# Substitutions in a minibinder designed against a Mamiellales tRNA-binding domain

The target was a tRNA-binding domain-containing protein from Mamiellales. Its site combined strands and loops bearing hydrophobic side chains with a helical region rich in charged residues.

Target sequence: MADEAGEEVSPVELVDVRVGKVLKAYKHPEADKLYIEEIDVGEAEPRQICSGLVPYMSAEEIEGQNVIVLANLKARNLAGVPSHGMILCASDEAHENVELLVCPEGAAPGERVKFGSWDGEQSEPHTENQMKKKKTWEKVAPDLKTTADCVAAYKGLEMVTSAGPVKCKSLANALIG

Starting binder, 71 residues: QSELERNREDADDALDILREFEGQFVGYEYFIDEVLREFGDNPEIVRLARENSSESGKDAFRAELEKIKNQ

A model of the two together, with the target as the first chain:
């Protein structure tokens, strides 16, 4: 007779997607298609993140931006350099066009984004081990897309910060990854 | 944990890495390097990674990993 609702918290509430300020971006010394970024994500030290963005944009276009960082994945090594997160970008399916997701000025590094509206509370994010075990990112990622107005969204719910919605420059109805 | 369960888990993890690297526009050669580093004590995964170490082998490697994951 007691009944637990069978529904769990939406997996999008369990990813740790946050504003990051890119402090430095430079080419990886051993891998000509990778950047290394140092990104303030509101922690005591900046994170080192690597990205495959060299073919798509200059380091100048990345440095200083308020980017969107997926922060609760297990670290990976890219050409011998540890990478502690992902910079989220919009792209077409063929990865011929790639654009940063950026947020407006005013949102502090480390601020978690919300989906739908800025109101309300957020769930505690999954730990890295929970993200792996529960496949949380794999459940979220297929439903992240930009809108016709180039706003990042999850199942149509806009990704927002305290300073406004997260957007890319021009890729409408694009994949996010 | 049985060897079969370990192989399923390792294949599942390798597929996660591939999806993550593709989503970050990271080239296939870096995926192969990470798989060899992460799963170096798994002979089946290492063999498959080495057999499919060039870009042309990516779809075959993905298919083999899916097969192992679903055993």
């Amino acid at each position: 007779m007691a009944d637990e609702a069978g529904e769990e918290v939406s997996p999008v509430e369990l990813v740790d997607v946050r504003v990051g300020k890119v402090l430095k971006a430079y080419k990886h010394p051993e891998a000509d298609k990778l950047y290394i970024e140092e990104i303030d994500v509101g922690e005591a030290e900046p994170r080192q993140i690597c990205s495959g963005l060299v073919p798509y944009m200059s380091a100048e276009e990345i440095e200083g931006q308020n980017v969107i960082v997926l922060a609760n994945l297990k670290a990976r090594n890219l050409a011998g350099v540890p990478s502690h997160g992902m910079i989220l970008c919009a792209s077409d399916e063929a990865h011929e066009n790639v654009e940063l997701l950026v947020c407006p000025e005013g949102a502090a590094p480390g601020e978690r984004v919300k989906f739908g509206s800025w109101d309300g509370e957020q769930s505690e994010p999954h730990t890295e081990n929970q993200m792996k075990k529960k496949k949380t990112w794999e459940k979220v990622a297929p439903d992240l897309k930009t809108t016709a107005d180039c706003v990042a969204a999850y199942k149509g719910l806009e990704m927002v910060t305290s300073a406004g919605p997260v957007k890319c420059k021009s890729l409408a109805n694009a994949l996010i990854g | 944990q049985s060897e079969l369960e370990r192989n399923r888990e390792d294949a599942d993890d390798a597929l996660d890495i591939l999806r993550e690297f593709e989503g970050q526009f990271v080239g296939y050669e870096y995926f192969i390097d990470e798989v060899l580093r992460e799963f170096g004590d798994n002979p089946e995964i290492v063999r498959l990674a080495r057999e499919n170490s060039s870009e042309s082998g990516k779809d075959a490697f993905r298919a083999e990993l899916e097969k192992i994951k679903n055993q």

All structures and outcomes were computed, and none was measured in the laboratory. Each variant was compared with its parent, the best design up to that point. Substitutions always refer to the binder, and the partners they contact belong to the target.

## 1. Asp16Glu + Gln24Asp + Tyr30Arg

In helix 1, Asp16 formed a salt bridge with target Lys135, while Gln24 touched Met86 and made a backbone hydrogen bond to Gly52. Tyr30, in helix 2, lay against target Ala31, Leu34 and Ala79.

Against the parent, predicted binding was far weaker. No reliable pose emerged. Placing charges beside nonpolar surfaces may have contributed, but the substitutions could not be separated.

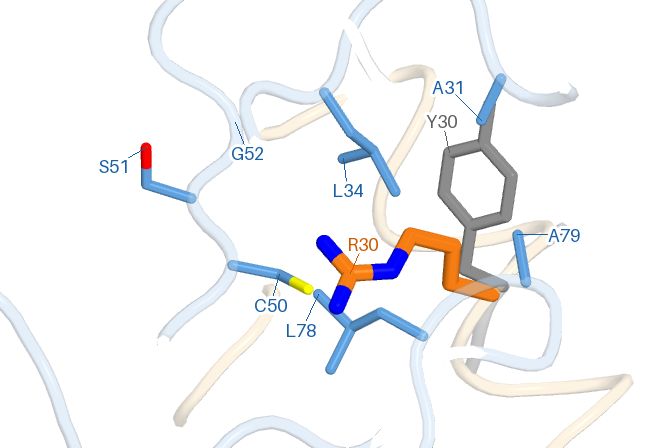
Tyr30Arg overlaid on the parent's pose near target Ala31, Leu34 and Ala79, with the old side chain gray, the new one orange and target residues blue. Here and below, any dashes link polar atoms that lie close in one sampled model; only those that persist from model to model count as bonds in the text.

## 2. Phe25Gln + Glu38Arg

Phe25, in the loop between helices 1 and 2, occupied a target pocket lined by Gly52, Leu53, Tyr56, Cys89, Ser91, His95 and Val98. Glu38, in helix 2, paired with target Lys74.

Modelled binding fell sharply, and the binder could not be placed with confidence. Glutamine probably suited the largely nonpolar pocket poorly, and arginine may have repelled the lysine.

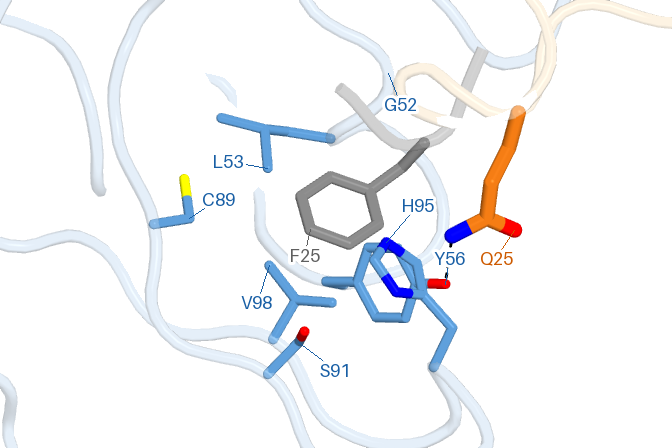
Phe25Gln with target Leu53, Tyr56, His95 and Val98.

## 3. Asp12Ser + Tyr30His

Asp12, in helix 1, formed a salt bridge with target Lys135, and Tyr30 covered the patch around Leu34.

This variant was predicted to bind better and became the parent. Ser12 hydrogen-bonded to target Lys135, which also gained a salt bridge from binder Asp13, while His30 retained only the Leu34 contact. Serine may have relieved crowding among the binder's acidic side chains, although neither substitution was tested alone.

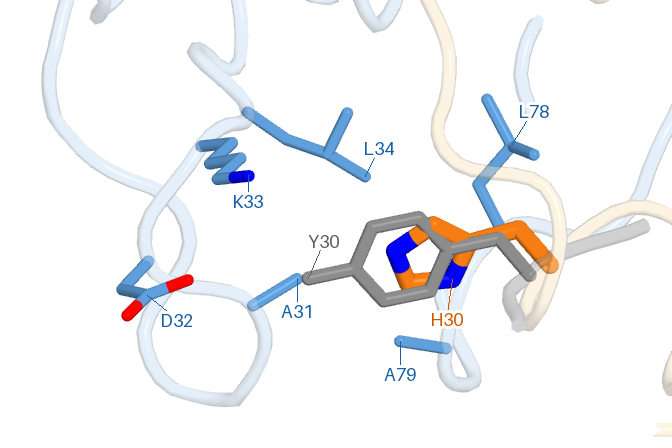
Tyr30His with target Ala31, Leu34 and Ala79.

## 4. Phe25Leu + Glu38Thr

Phe25 filled the pocket, and Glu38 paired with target Lys74.

The change seemed to hurt predicted binding greatly. Leu25 no longer reached target Leu53, Cys89 or Ser91, and Thr38 had no steady partner. A hydrophobic but smaller side chain may have underfilled the pocket, though the lost salt bridge could also have mattered.

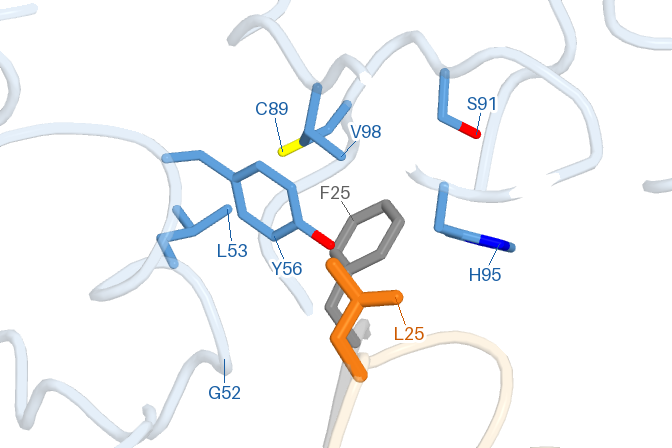
Phe25Leu with target Leu53, Tyr56, Cys89 and Ser91.

## 5. Leu18Ile + Arg37Ser

Leu18, in helix 1, made no steady target contact. Arg37, in helix 2, rested against target Asn77.

Computed binding was weaker than the parent's. Neither new residue engaged the target. Serine was probably too short to reach Asn77, and the β-branched isoleucine may have suited the helix less well.

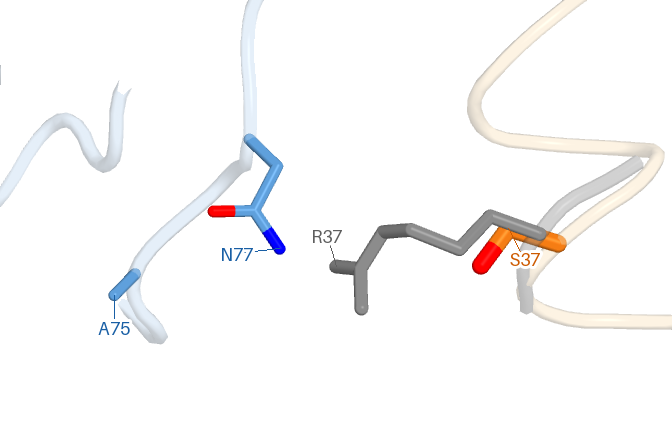
Arg37Ser with target Ala75 and Asn77.

## 6. Arg19Gln + Glu20Gly + His30Asp

In helix 1, Arg19 grazed target Glu138, while Glu20 touched Leu73 and formed a salt bridge with Arg76. His30 contacted target Leu34.

Expected binding was greatly reduced, with no dependable pose. Glycine removes side-chain packing and tends to destabilize helices, and aspartate is a poor partner for leucine, so either could have contributed.

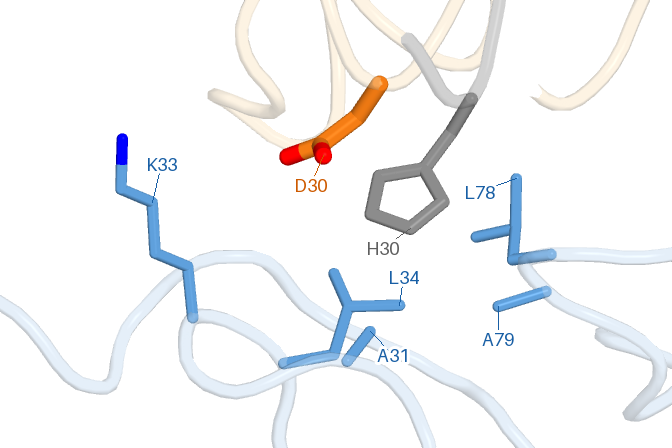
His30Asp with target Lys33, Leu34 and Leu78.

## 7. Val26Ile + Gly27Asp

In the binder's loop, Val26 lay against target Leu34 and Leu78, and Gly27 had no steady partner.

The variant was carried forward, with better predicted binding. Ile26 kept both leucine contacts, and Asp27 added a salt bridge to target Lys33. Fuller hydrophobic packing, the new charge pair or both may explain the gain.

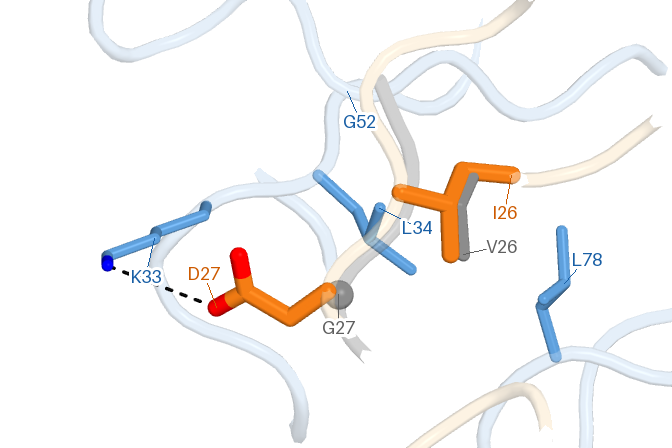
Val26Ile + Gly27Asp with target Lys33, Leu34 and Leu78.

## 8. Ser12Thr + Asp13Ala + Phe25Leu

Ser12 hydrogen-bonded to target Lys135, Asp13 bridged Lys132 and Lys135, and Phe25 sat in the pocket.

These changes appeared highly detrimental to modelled binding. Thr12 and Ala13 only brushed target Lys135, and Leu25 again reached just part of the pocket. Binder Gln24 and Ile26 also lost contacts, suggesting a less well seated loop.

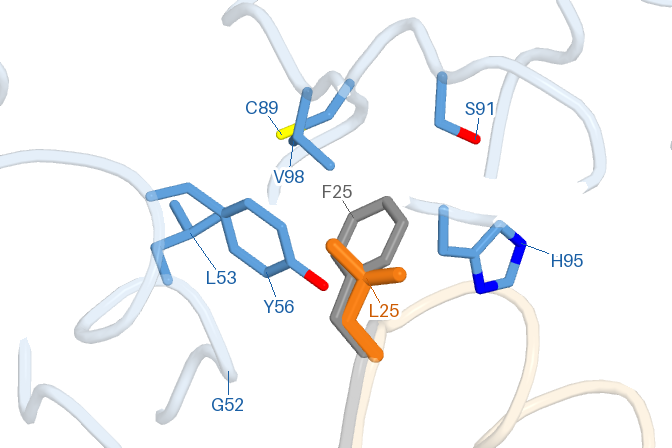
Phe25Leu with target Gly52, Tyr56, His95 and Val98.

## 9. Ser12Ala + Arg19Val + Phe25Asn

Ser12 bonded to target Lys135, Arg19 lightly touched Glu138, and Phe25 occupied the pocket.

Relative to the parent, predicted binding was much weaker. Ala12 lost its partner, and Val19 remained marginal. Asn25 hydrogen-bonded to target Tyr56 and touched His95 but left the rest of the pocket, suggesting that a polar bond was a poor exchange for the ring's packing.

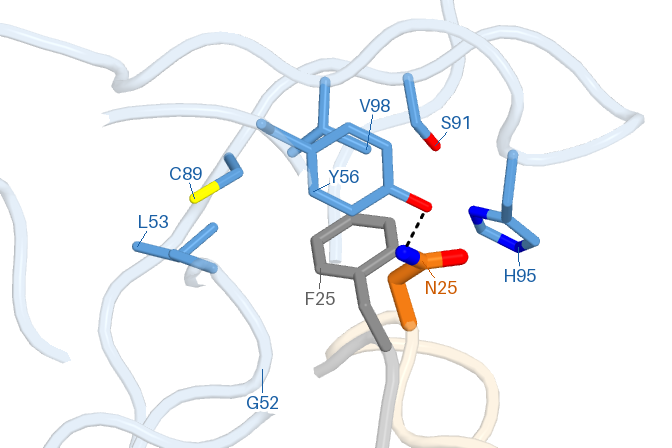
Phe25Asn with target Tyr56, Cys89 and His95.

## 10. Ile17Trp + Glu20Leu + Glu34Phe

Ile17 (helix 1), Glu20 and Glu34 (helix 2) all contacted target Arg76. Glu20 also touched Met86, and Glu34 hydrogen-bonded to the Asn77 backbone.

Computed binding dropped steeply. All three new side chains lay against target Arg76, but the salt bridge and hydrogen bond disappeared, as did contacts from binder His30 and Arg37. A bulky, wholly hydrophobic surround may have suited this arginine poorly.

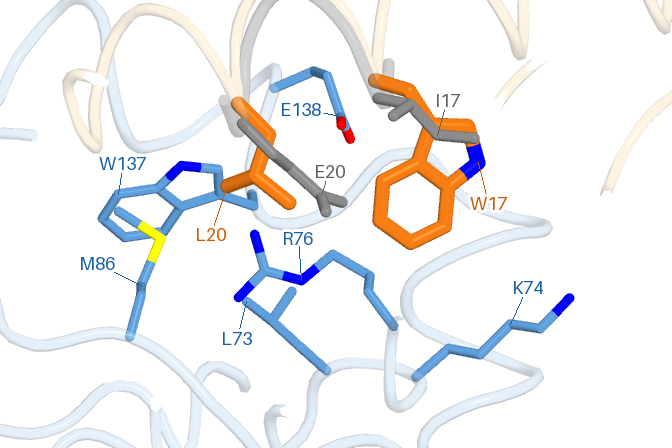
Glu20Leu + Ile17Trp with target Leu73, Arg76 and Met86.

## 11. Glu20Ala + Ile26Gly

Glu20 contacted target Arg76 and Met86, and Ile26 lay against Leu34 and Leu78.

The variant was dropped, as it was predicted to bind far worse. Its pose was uncertain. Both truncations removed packing surface, and glycine may also have loosened the loop carrying Phe25.

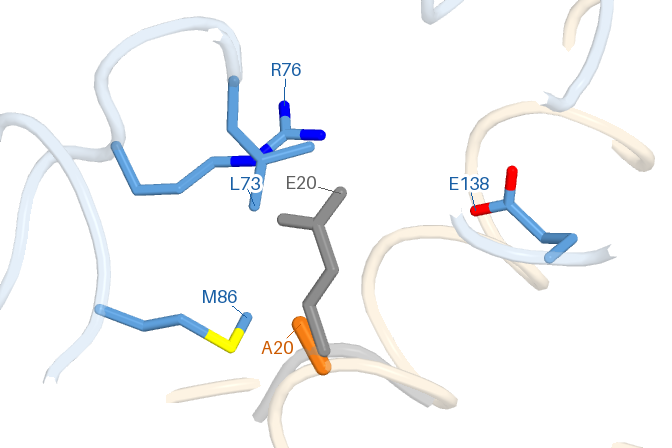
Glu20Ala overlaid on the parent's pose, with target Leu73, Arg76 and Met86.

## 12. Asp13Glu + Glu38Asp

Asp13 paired with target Lys132 and Lys135, and Glu38 with Lys74.

The change seemed to do little to predicted binding, and the parent was retained. Glu13 paired with target Lys132 alone, while Asp38 switched to Arg76. These basic patches apparently tolerated acidic side chains of either length.

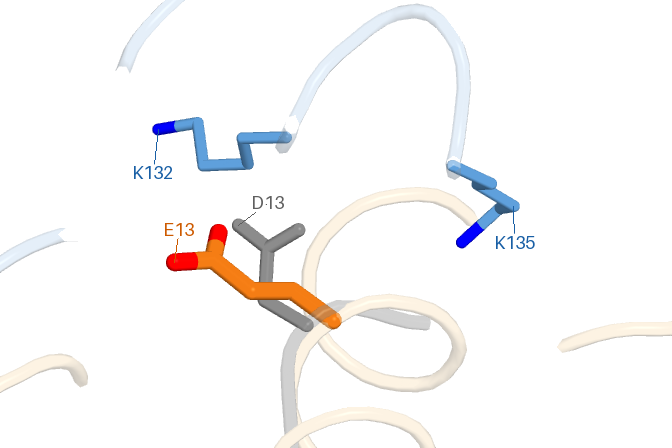
Asp13Glu with target Lys132 and Lys135.

## 13. Ser12Asp + Ile26Tyr

Ser12 hydrogen-bonded to target Lys135, and Ile26 contacted Leu34 and Leu78.

Modelled binding was weaker than in the parent. Asp12 restored its salt bridge, and Tyr26 additionally reached target Cys50 and Ser51, but binder Phe25 lost touch with Cys89. Despite the added contacts, tyrosine may have shifted the neighboring ring, or acidic crowding may have returned.

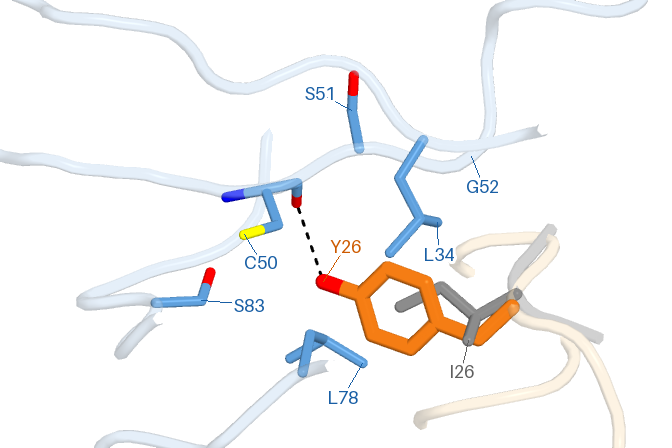
Ile26Tyr with target Leu34, Cys50, Ser51 and Leu78.

## 14. Ser12Glu + Gly23Leu

Ser12 bonded to target Lys135, and Gly23, late in helix 1, skimmed Gly177.

Predicted binding was markedly reduced. Glu12 touched target Lys135 without the hydrogen bond, and Leu23 lay against Trp137 and Gly177. These contacts did not readily explain so large a loss.

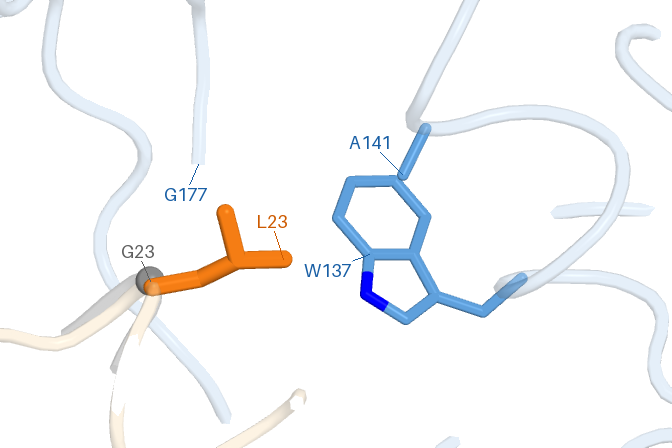
Gly23Leu with target Trp137, Ala141 and Gly177.

## 15. Asp16Ser + Arg19Met + Glu20Gln

Asp16 and Glu20 formed salt bridges with target Lys135 and Arg76, respectively, but both lay near the like-charged Glu138. Arg19 only grazed that glutamate.

With better predicted binding, this variant became the parent. Ser16 hydrogen-bonded to target Glu138, Met19 packed against it, and Gln20 contacted Leu73 and Met86. Relief of repulsion, together with the new packing, plausibly outweighed the lost salt bridges.

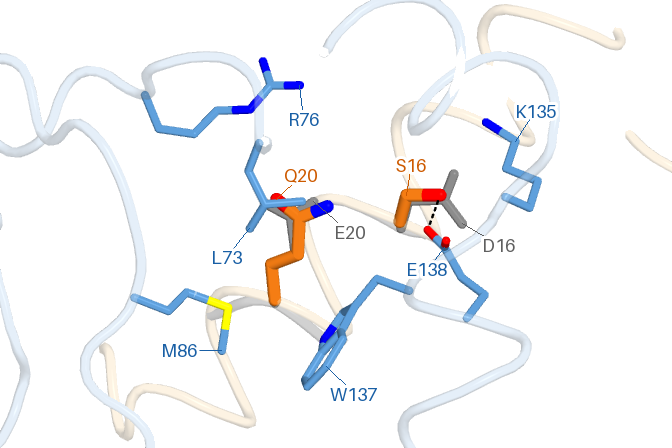
Glu20Gln + Asp16Ser with target Arg76, Met86, Lys135 and Glu138.

## 16. Glu9Gln + Ser16Lys + Ile26Val

Glu9, in helix 1, had no steady partner, Ser16 bonded to target Glu138, and Ile26 contacted Leu34 and Leu78.

The change appeared very harmful to computed binding. Gln9 stayed unengaged, and Val26 kept both leucines. Lys16 touched target Glu138 and bonded to the Lys132 backbone, while binder Asp13 lost its bridge to Lys135. A long cation may have disturbed this lysine-rich patch, and valine offered less packing surface.

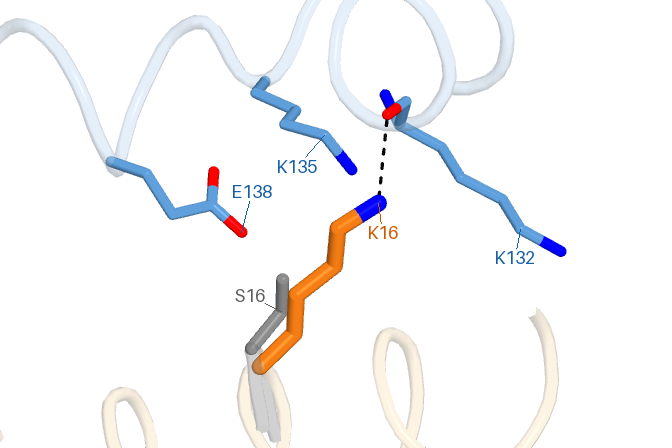
Ser16Lys with target Lys132, Lys135 and Glu138.

## 17. Gln24Leu + Arg37Ser

Gln24 touched target Met86 and bonded through its backbone to Gly52. Arg37 rested on target Asn77, near the like-charged Arg76.

Against the parent, predicted binding was far weaker. Leu24 preserved both contacts, but Ser37 disengaged, and binder Ser12, His30 and Glu34 lost contacts too. Arg37Ser had also featured in variant 5, suggesting that the arginine helped seat helix 2, although it was never changed alone.

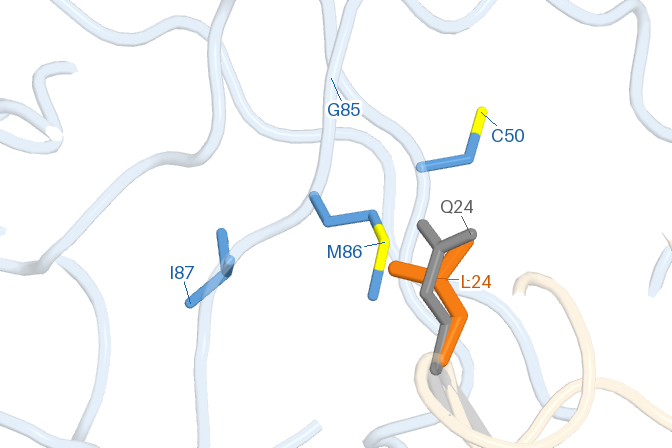
Gln24Leu with target Cys50, Gly85, Met86 and Ile87.

## What the predictions favored

Variant 15 was the best overall, with a confidently modelled interface and far better predicted binding than the start. It carried Asp12Ser + Asp16Ser + Arg19Met + Glu20Gln + Val26Ile + Gly27Asp + Tyr30His.

Final sequence: QSELERNREDASDALSILMQFEGQFIDYEHFIDEVLREFGDNPEIVRLARENSSESGKDAFRAELEKIKNQ

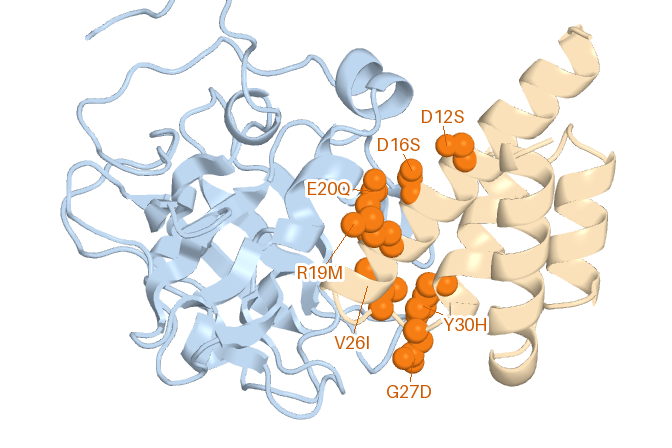
The final complex, with the target pale blue, the binder pale orange and side chains that differ from the start as orange spheres.

Because substitutions came in groups, individual preferences remained inferences. The predictions favored a loop anchored by aromatic Phe25 in the target's Tyr56 pocket, with medium-sized, hydrophobic Ile26 against Leu34 and Leu78, and acidic Asp27 beside Lys33.

In helix 1, they favored small polar residues at binder positions 12 and 16, an acid at 13 for the target's lysines, and uncharged Met19 and Gln20 near target Glu138. Binder Ile17 and Phe21 packed against target Arg76, and Gln24 against Met86. In helix 2, the favored arrangement placed His30 on target Leu34, long Arg37 on Asn77, and acids at 34 and 38 facing Arg76 and Lys74.

The predictions disfavored smaller or polar residues at binder position 25, glycine at 20 or 26, serine at 37, charge at 30, acids close to target Glu138, and an all-hydrophobic surround for target Arg76.